Editing a minibinder against a flagellar FlaF family protein

The binder covers a mostly helical face of a flagellar FlaF family protein from Rhodospirillales. An exposed phenylalanine, a valine and two leucines form a nonpolar patch there, bordered by an arginine and several acidic side chains. The 73-residue minibinder lays its second and third helices across this surface. All structures and binding effects here come from computation, not from experiment.

Target sequence: MAEADFDNLSSLEKDAFGLSRAAVLLDQARENDDAAALTNALNHNLEIWVAIRTFVSKEDNAVPADVRDNLLKLGQYVAEVTFKSAEGLSASDIASLVNINLQISEGLLEGAAS

Starting binder sequence: SLLEELEEFYEEIAELLDETDDDDDREFLRALIEAVEDAIDEKRRNPGGSGPTVRRELNIFSRIFRRFLREIQ

Folding the sequences together gives this model.
Amino acid sequence: MAEADFDNLSSLEKDAFGLSRAAVLLDQARENDDAAALTNALNHNLEIWVAIRTFVSKEDNAVPADVRDNLLKLGQYVAEVTFKSAEGLSASDIASLVNINLQISEGLLEGAAS
Amino acid sequence: SLLEELEEFYEEIAELLDETDDDDDREFLRALIEAVEDAIDEKRRNPGGSGPTVRRELNIFSRIFRRFLREIQ
Repeated sequence: MAEADFDNLSSLEKDAFGLSRAAVLLDQARENDDAAALTNALNHNLEIWVAIRTFVSKEDNAVPADVRDNLLKLGQYVAEVTFKSAEGLSASDIASLVNINLQISEGLLEGAAS
Repeated sequence: SLLEELEEFYEEIAELLDETDDDDDREFLRALIEAVEDAIDEKRRNPGGSGPTVRRELNIFSRIFRRFLREIQ
């Protein structure tokens, strides 16, 4: 994923953009029963969540501690499901990833919209 | 329809991109229009697909775009 300039869009809006895009790719891969697309979407999604972990782990970010802790827990769950995919994922696993991404994406925009 | 809504959004972004000179603003608009184009292409290939999820993405993209418009005003 290309890192566009942050100057015109907040880091949170870029995360919301990426999270929603990844959610659609996951859901479409499941709908199409396309194993290669699913693998690519899972790895892409994990990269986004790794970037989120790196951002919230920095001491100079403005993220409240409880939000940071929640994002770290969700990122760990994303990683666990992504590694589980080598053995096969249920539709429920994929739906959970899609829902998490959309909820966090929407939440980031709600926090930024004030 | 969802496809018509995506196509209208594409045109709106493209029109603004043609009017925008700032390099950073153009990069943002290109990233957004590329994502919308991908959704259009996929919807055309698989019309029975992930309608509710794509609609949520369109709503998110629309909110981001409208915030961008306010900032350049």

At the outset, the binder's Leu32, Ala35, Phe61 and Ile64 surround the target's Phe17, while its Asp38 and Glu57 form salt bridges with the target's Arg21. Each mutant is made from the working design, the best so far, and compared with it. Edited residues always belong to the binder.

The first mutant combines Asp38 to Gln with Arg56 to Tyr, and it ranks far lower. Asp38 in helix 2 pairs with the target's Arg21, and Arg56 in helix 3 with the target's Glu106 while resting on Leu102. Both replacements are neutral, and the mutant has no reliable placement. Losing two salt bridges is a plausible cause.

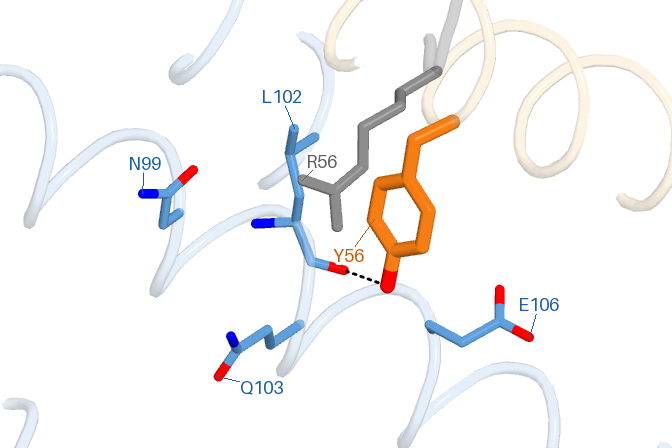
Arg56 to Tyr near the target's Leu102 and Glu106, with the old side chain gray, the new one orange and target residues blue. In every panel, a dashed line is a polar contact in that particular model; the text goes by what most predictions agree on, which may be fewer bonds.

Asp22 to Glu together with Phe61 to Trp is predicted to impair binding severely, and no dependable complex emerges. Asp22 lies in a loop without a lasting target contact, whereas Phe61 sits against the target's Phe17 and Arg21. Crowding by the larger tryptophan ring is the likelier explanation, though the edits are not separated.

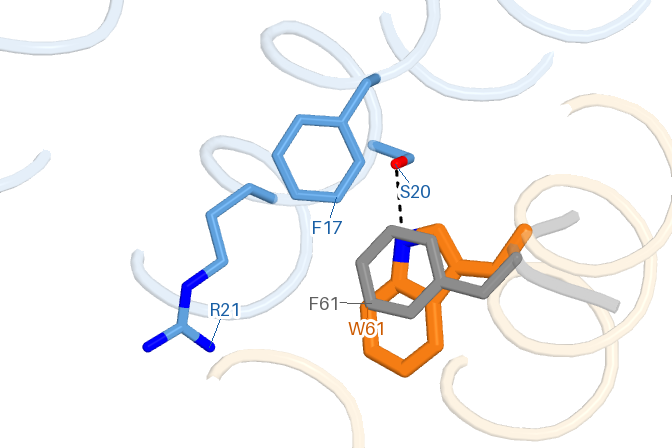
Phe61 to Trp beside the target's Phe17, Ser20 and Arg21.

With Phe28 to Met and Glu71 to Ala, computed binding goes up. Neither side chain at 28, in helix 2, holds a steady contact. Glu71, late in helix 3, lies near the target's like-charged Glu13, while alanine only grazes the target's Leu9. Relief of that repulsion may account for the gain. Both edits enter the working design.

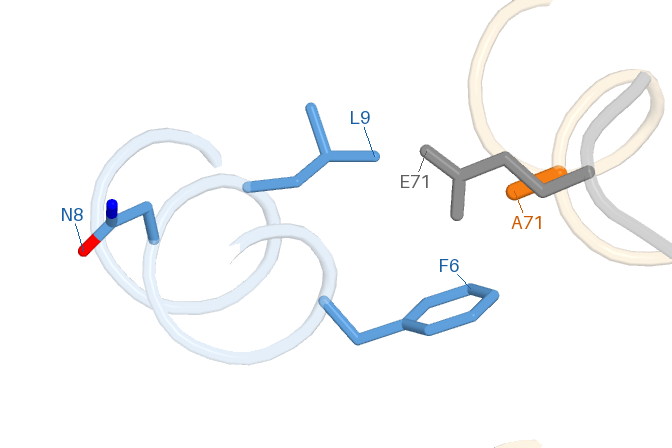
Glu71 to Ala near the target's Phe6, Asn8 and Leu9.

Asp25 to Gln comes out ahead in the prediction and is kept. The aspartate in helix 2 has no stable partner, but the longer, neutral glutamine just reaches the target's Asn8. The binder's Met28 also settles onto the target's Leu9, so the benefit may come from a closer fit to this target loop.

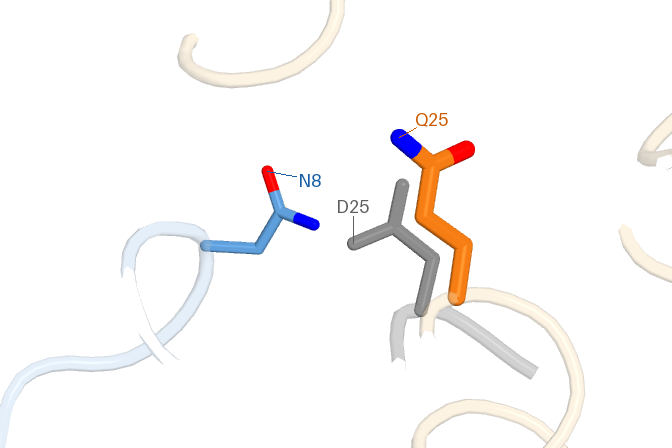
Asp25 to Gln beside the target's Asn8.

A mutant carrying Glu42 to Ile and Ile64 to Thr ranks much lower, with no trustworthy binding position. Glu42 lies against the target's Gln28 and hydrogen-bonds to its Asn32, a bond isoleucine cannot make. Ile64 covers the target's Leu9, Phe17 and Leu109, where threonine would introduce a hydroxyl. Either mismatch could be responsible.

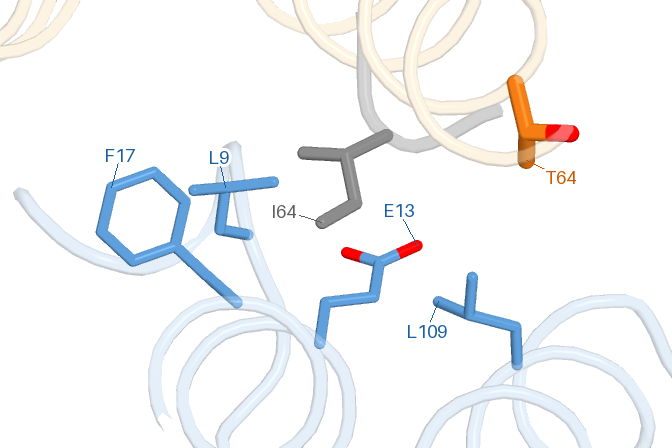
Ile64 to Thr, overlaid on the earlier pose, with the target's Leu9, Phe17 and Leu109.

Met28 to Phe, Ala31 to Glu and Arg70 to Glu together fall far behind in the prediction. Position 28 trades its packing on the target's Leu9 for light contact with Phe6 and Ser10. Glu31 only brushes the target's Lys14 and Phe17, and position 70 has no steady partner either way. Elsewhere, the binder's Glu42 loses its hydrogen bond and Arg63 its salt bridge to the target's Glu110, which may contribute.

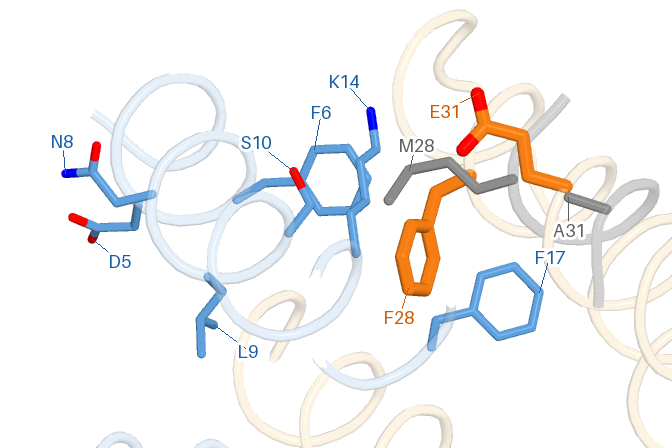
Met28 to Phe and Ala31 to Glu near the target's Phe6, Ser10, Lys14 and Phe17.

Ala35 to Leu, on its own, sends computed binding sharply down. The alanine's methyl group, in helix 2, fits against the target's Phe17 and Arg21, and with leucine the binder finds no convincing position. There is probably too little room for a larger side chain.

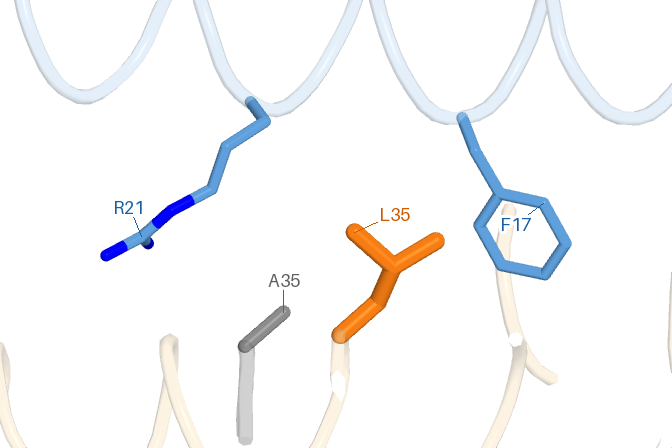
Ala35 to Leu beside the target's Phe17 and Arg21.

For Met28 to Ser, the prediction is a large impairment of binding. Methionine reaches the target's Leu9, while the serine mutant cannot be placed with confidence. A short polar side chain presumably leaves that nonpolar contact unfilled.

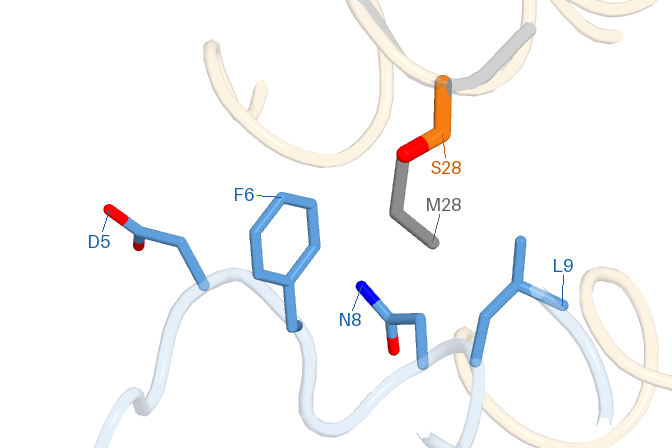
Met28 to Ser, overlaid on the earlier pose, near the target's Phe6, Asn8 and Leu9.

Glu57 to Leu ranks far below the working design. The glutamate in helix 3 lies on the target's Ser20 and Val24, and the leucine mutant yields no reliable complex. Packing alone does not explain this, though losing a negative charge near the target's Arg21 may matter in this sequence.

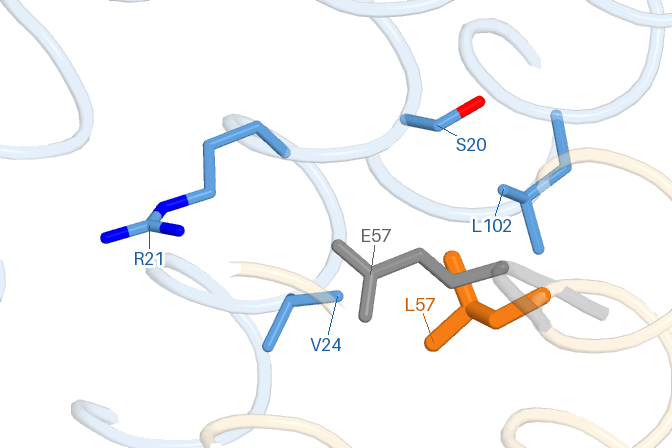
Glu57 to Leu among the target's Ser20, Arg21, Val24 and Leu102.

The combination of Ala31 to Glu, Asp38 to Ala and Glu42 to Ser comes out behind in the prediction. Glu31 gains a salt bridge to the target's Lys14, but Ala38 gives up the one to Arg21. Ser42 makes only faint contacts in place of the hydrogen bond to the target's Asn32, and the binder's Met28 leaves the target's Leu9. The losses appear to outweigh the gain.

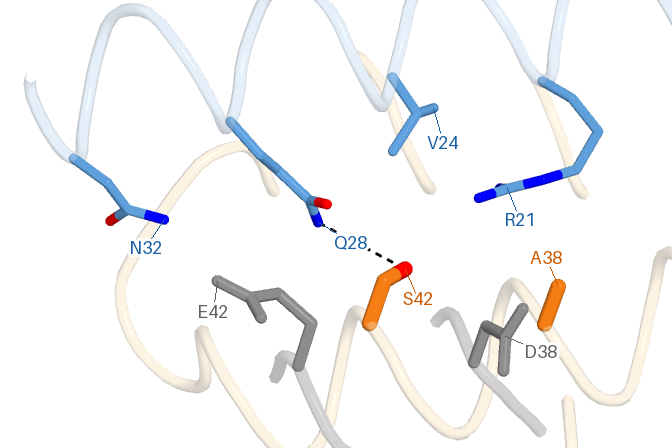
Glu42 to Ser and Asp38 to Ala near the target's Arg21, Val24, Gln28 and Asn32.

Computed binding drops steeply with Glu57 to Ile and Ala71 to Thr. Ile57 contacts the target's Val24 and Leu102 instead of Ser20 and Val24, while position 71 stays marginal. The binder shifts, its Thr53 loses hold of the target's Val24 and Asp27, and its Glu42 moves near that same aspartate. This meeting of like charges may add to the cost.

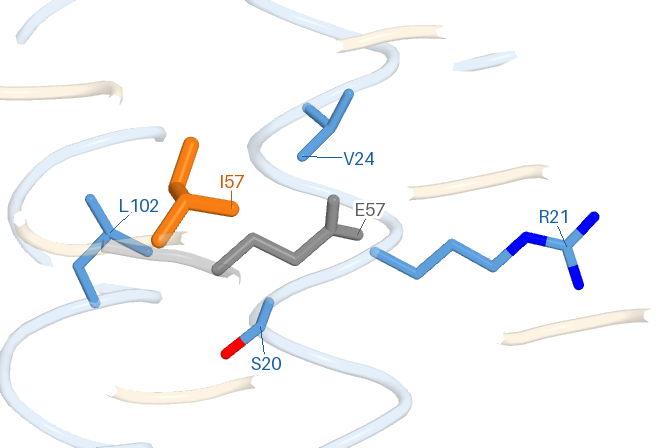
Glu57 to Ile with the target's Ser20, Arg21, Val24 and Leu102.

Met28 to Phe, Ala31 to Glu and Glu42 to Ser are jointly predicted to improve binding. Phe28 spreads over the target's Ser10, Glu13, Lys14 and Phe17, where methionine lay on Leu9. Glu31 forms a salt bridge with the target's Lys14, and Ser42 hydrogen-bonds to the target's Arg21 and Gln28. Each edit has appeared in a lower-ranked mutant, so the combination seems to matter. All three carry forward.

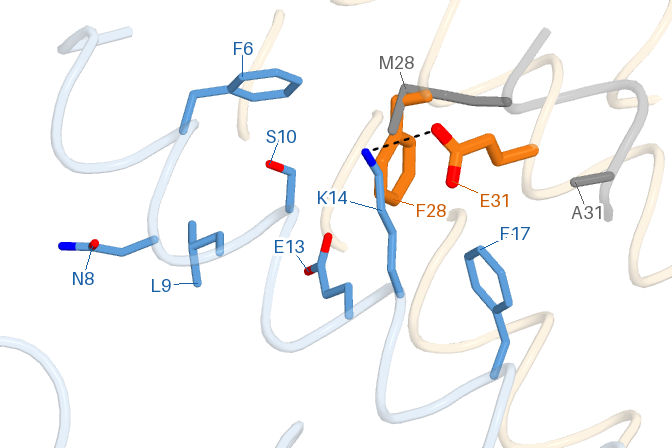
Met28 to Phe and Ala31 to Glu beside the target's Ser10, Glu13, Lys14 and Phe17.

Made on this new working design, Glu57 to Leu ranks far lower. Here the glutamate hydrogen-bonds to the target's Ser20 and the backbone of Arg21, and forms a salt bridge with that arginine. Leucine rests on the target's Ser20, Val24 and Leu102 but supplies none of those bonds, and the binder's Phe28 loses much of its packing. With these neighbors, the nonpolar contact seems insufficient compensation.

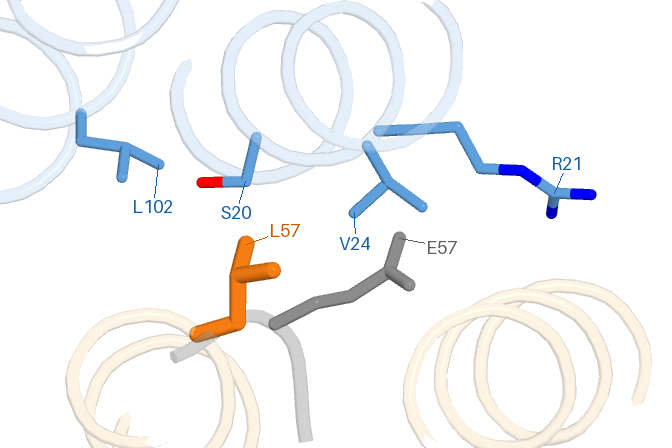
Glu57 to Leu near the target's Ser20, Arg21, Val24 and Leu102.

Leu32 to Val, Ala39 to Gly, Ser42 to Ile and Glu57 to Trp leave the mutant far behind in the prediction, without a credible pose. The first two shorten side chains that touch the target's Phe17 and Arg21, respectively, and glycine may also loosen helix 2. The other two replace polar partners of the target's Arg21 with bulky groups. No single edit can be blamed.

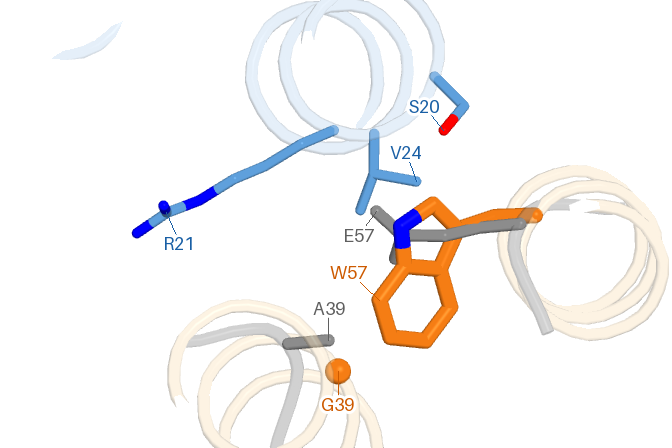
Glu57 to Trp and Ala39 to Gly near the target's Ser20, Arg21 and Val24.

A large predicted loss of binding follows Phe28 to Lys, Ala35 to Ile, Asn46 to Thr and Phe61 to Trp. No position on the target is well supported. Three edits change the charge or bulk around the target's Phe17, and the other shortens a loop residue that hydrogen-bonds to the target's Gln28 and Asn32. Crowding at 35 would fit the earlier leucine result, but remains an inference.

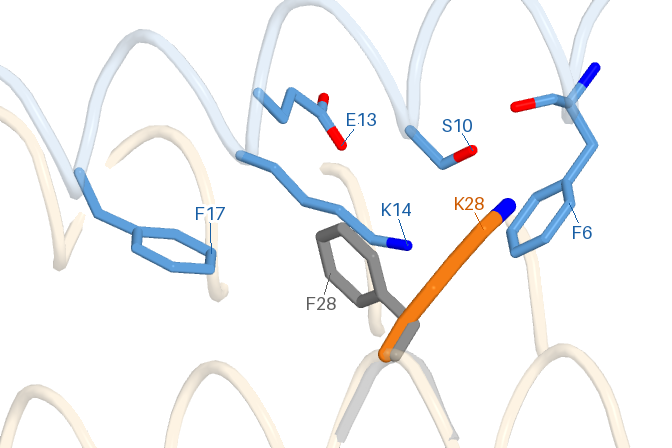
Phe28 to Lys, overlaid on the earlier pose, near the target's Glu13, Lys14 and Phe17.

A mutant with Asp38 to Ala, Ala39 to Leu, Thr53 to Val and Glu57 to Leu ranks higher, and all four edits are kept. The binder shifts. Leu39 moves from alanine's contact with the target's Arg21 onto Val24, and Leu57 lies on the target's Ser20, Val24 and Leu102. Ala38, like the aspartate it replaces, makes only light contact, and Val53 gives up a hydrogen bond to the target's Asp27. The binder's Glu31 now pairs with the target's Arg21. Leu57, costly alone, may suit this setting because it has nonpolar neighbors and the arginine has another partner.

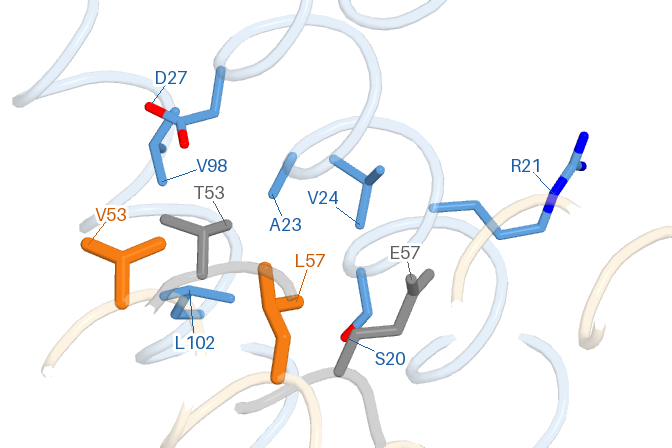
Glu57 to Leu and Thr53 to Val around the target's Ser20, Val24, Asp27 and Leu102.

Computed binding goes far down with Phe28 to Arg, Glu31 to Lys, Asn46 to Arg and Ala71 to Lys. Arg28 abandons the ring's contacts with the target's Phe6, Leu9 and Phe17, and Lys31 cannot keep the salt bridge to the target's Arg21. Arg46 gains a hydrogen bond to the backbone of the target's Glu31, and Lys71 a salt bridge to the target's Glu13. These peripheral gains apparently cannot offset the central losses.

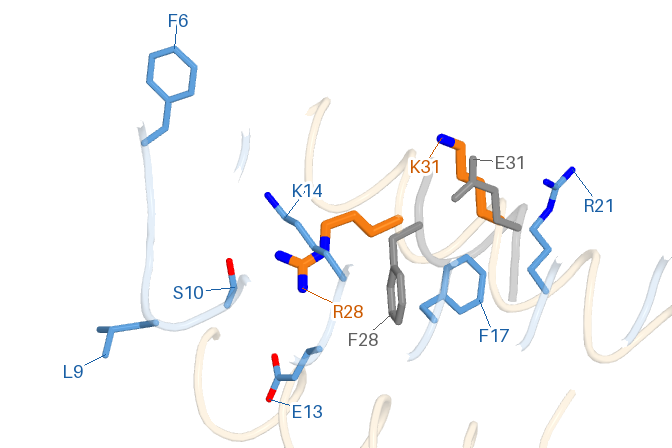
Phe28 to Arg and Glu31 to Lys near the target's Phe6, Leu9, Phe17 and Arg21.

Arg63 to Val with Ile64 to Val leaves computed binding about unchanged, and the working design stays. Val63 still touches the target's Leu109 but loses a hydrogen bond to its backbone and the salt bridge to Glu110. Val64 keeps the target's Phe17 and Leu109 while losing Ala16. The binder's Arg67 takes over the backbone bond, which may cushion the change.

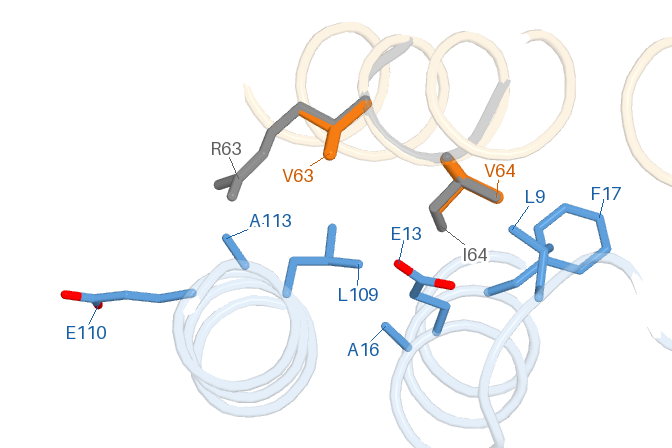
Ile64 to Val and Arg63 to Val beside the target's Ala16, Phe17, Leu109 and Glu110.

The best design overall ranks far above the start and has a confidently predicted interface. It carries Gln25, Glu31, Ala38, Leu39, Ser42, Val53, Leu57 and Ala71, with the original Phe28 restored.

Final binder sequence: SLLEELEEFYEEIAELLDETDDDDQREFLRELIEAVEALIDSKRRNPGGSGPVVRRLLNIFSRIFRRFLRAIQ

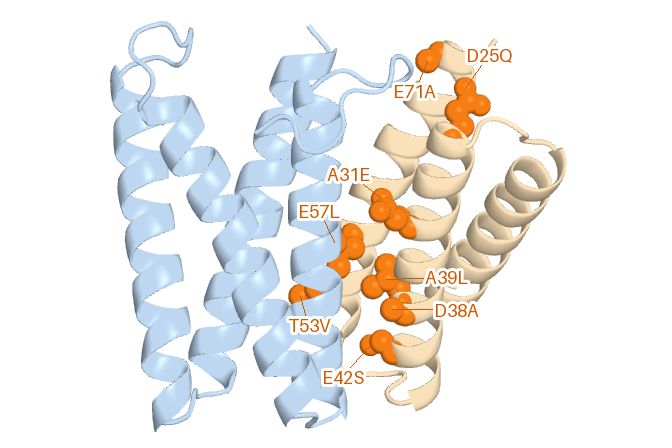
The final complex, with the target pale blue, the binder pale orange and side chains that differ from the start as orange spheres.

The predictions favor nonpolar cover for the target's Phe17, supplied by the binder's Phe28, Leu32, Phe61 and Ile64, with Phe28 also reaching the target's Phe6 and Leu9. The binder's Leu39, Leu57 and Ile60 extend that cover across the target's Val24, Leu102 and Leu109. Around this patch, the favored design offers Glu31 to the target's Arg21, Arg56 to its Glu106 and Arg67 to its Glu13. Arg63 pairs with the target's Glu110 but appears replaceable. Near the target's Asn8, neutral side chains do well at binder positions 25 and 71, the latter as part of a paired edit.

The clearest things to avoid in the binder are leucine in place of the small Ala35, serine at 28, and leucine at 57 without accompanying edits. Tryptophan at 61, threonine at 64 and positive charge at 28 or 31 are also suspect, although they appear only alongside other edits. Overall, the predictions favor a snug nonpolar center with an acidic partner for the target's Arg21.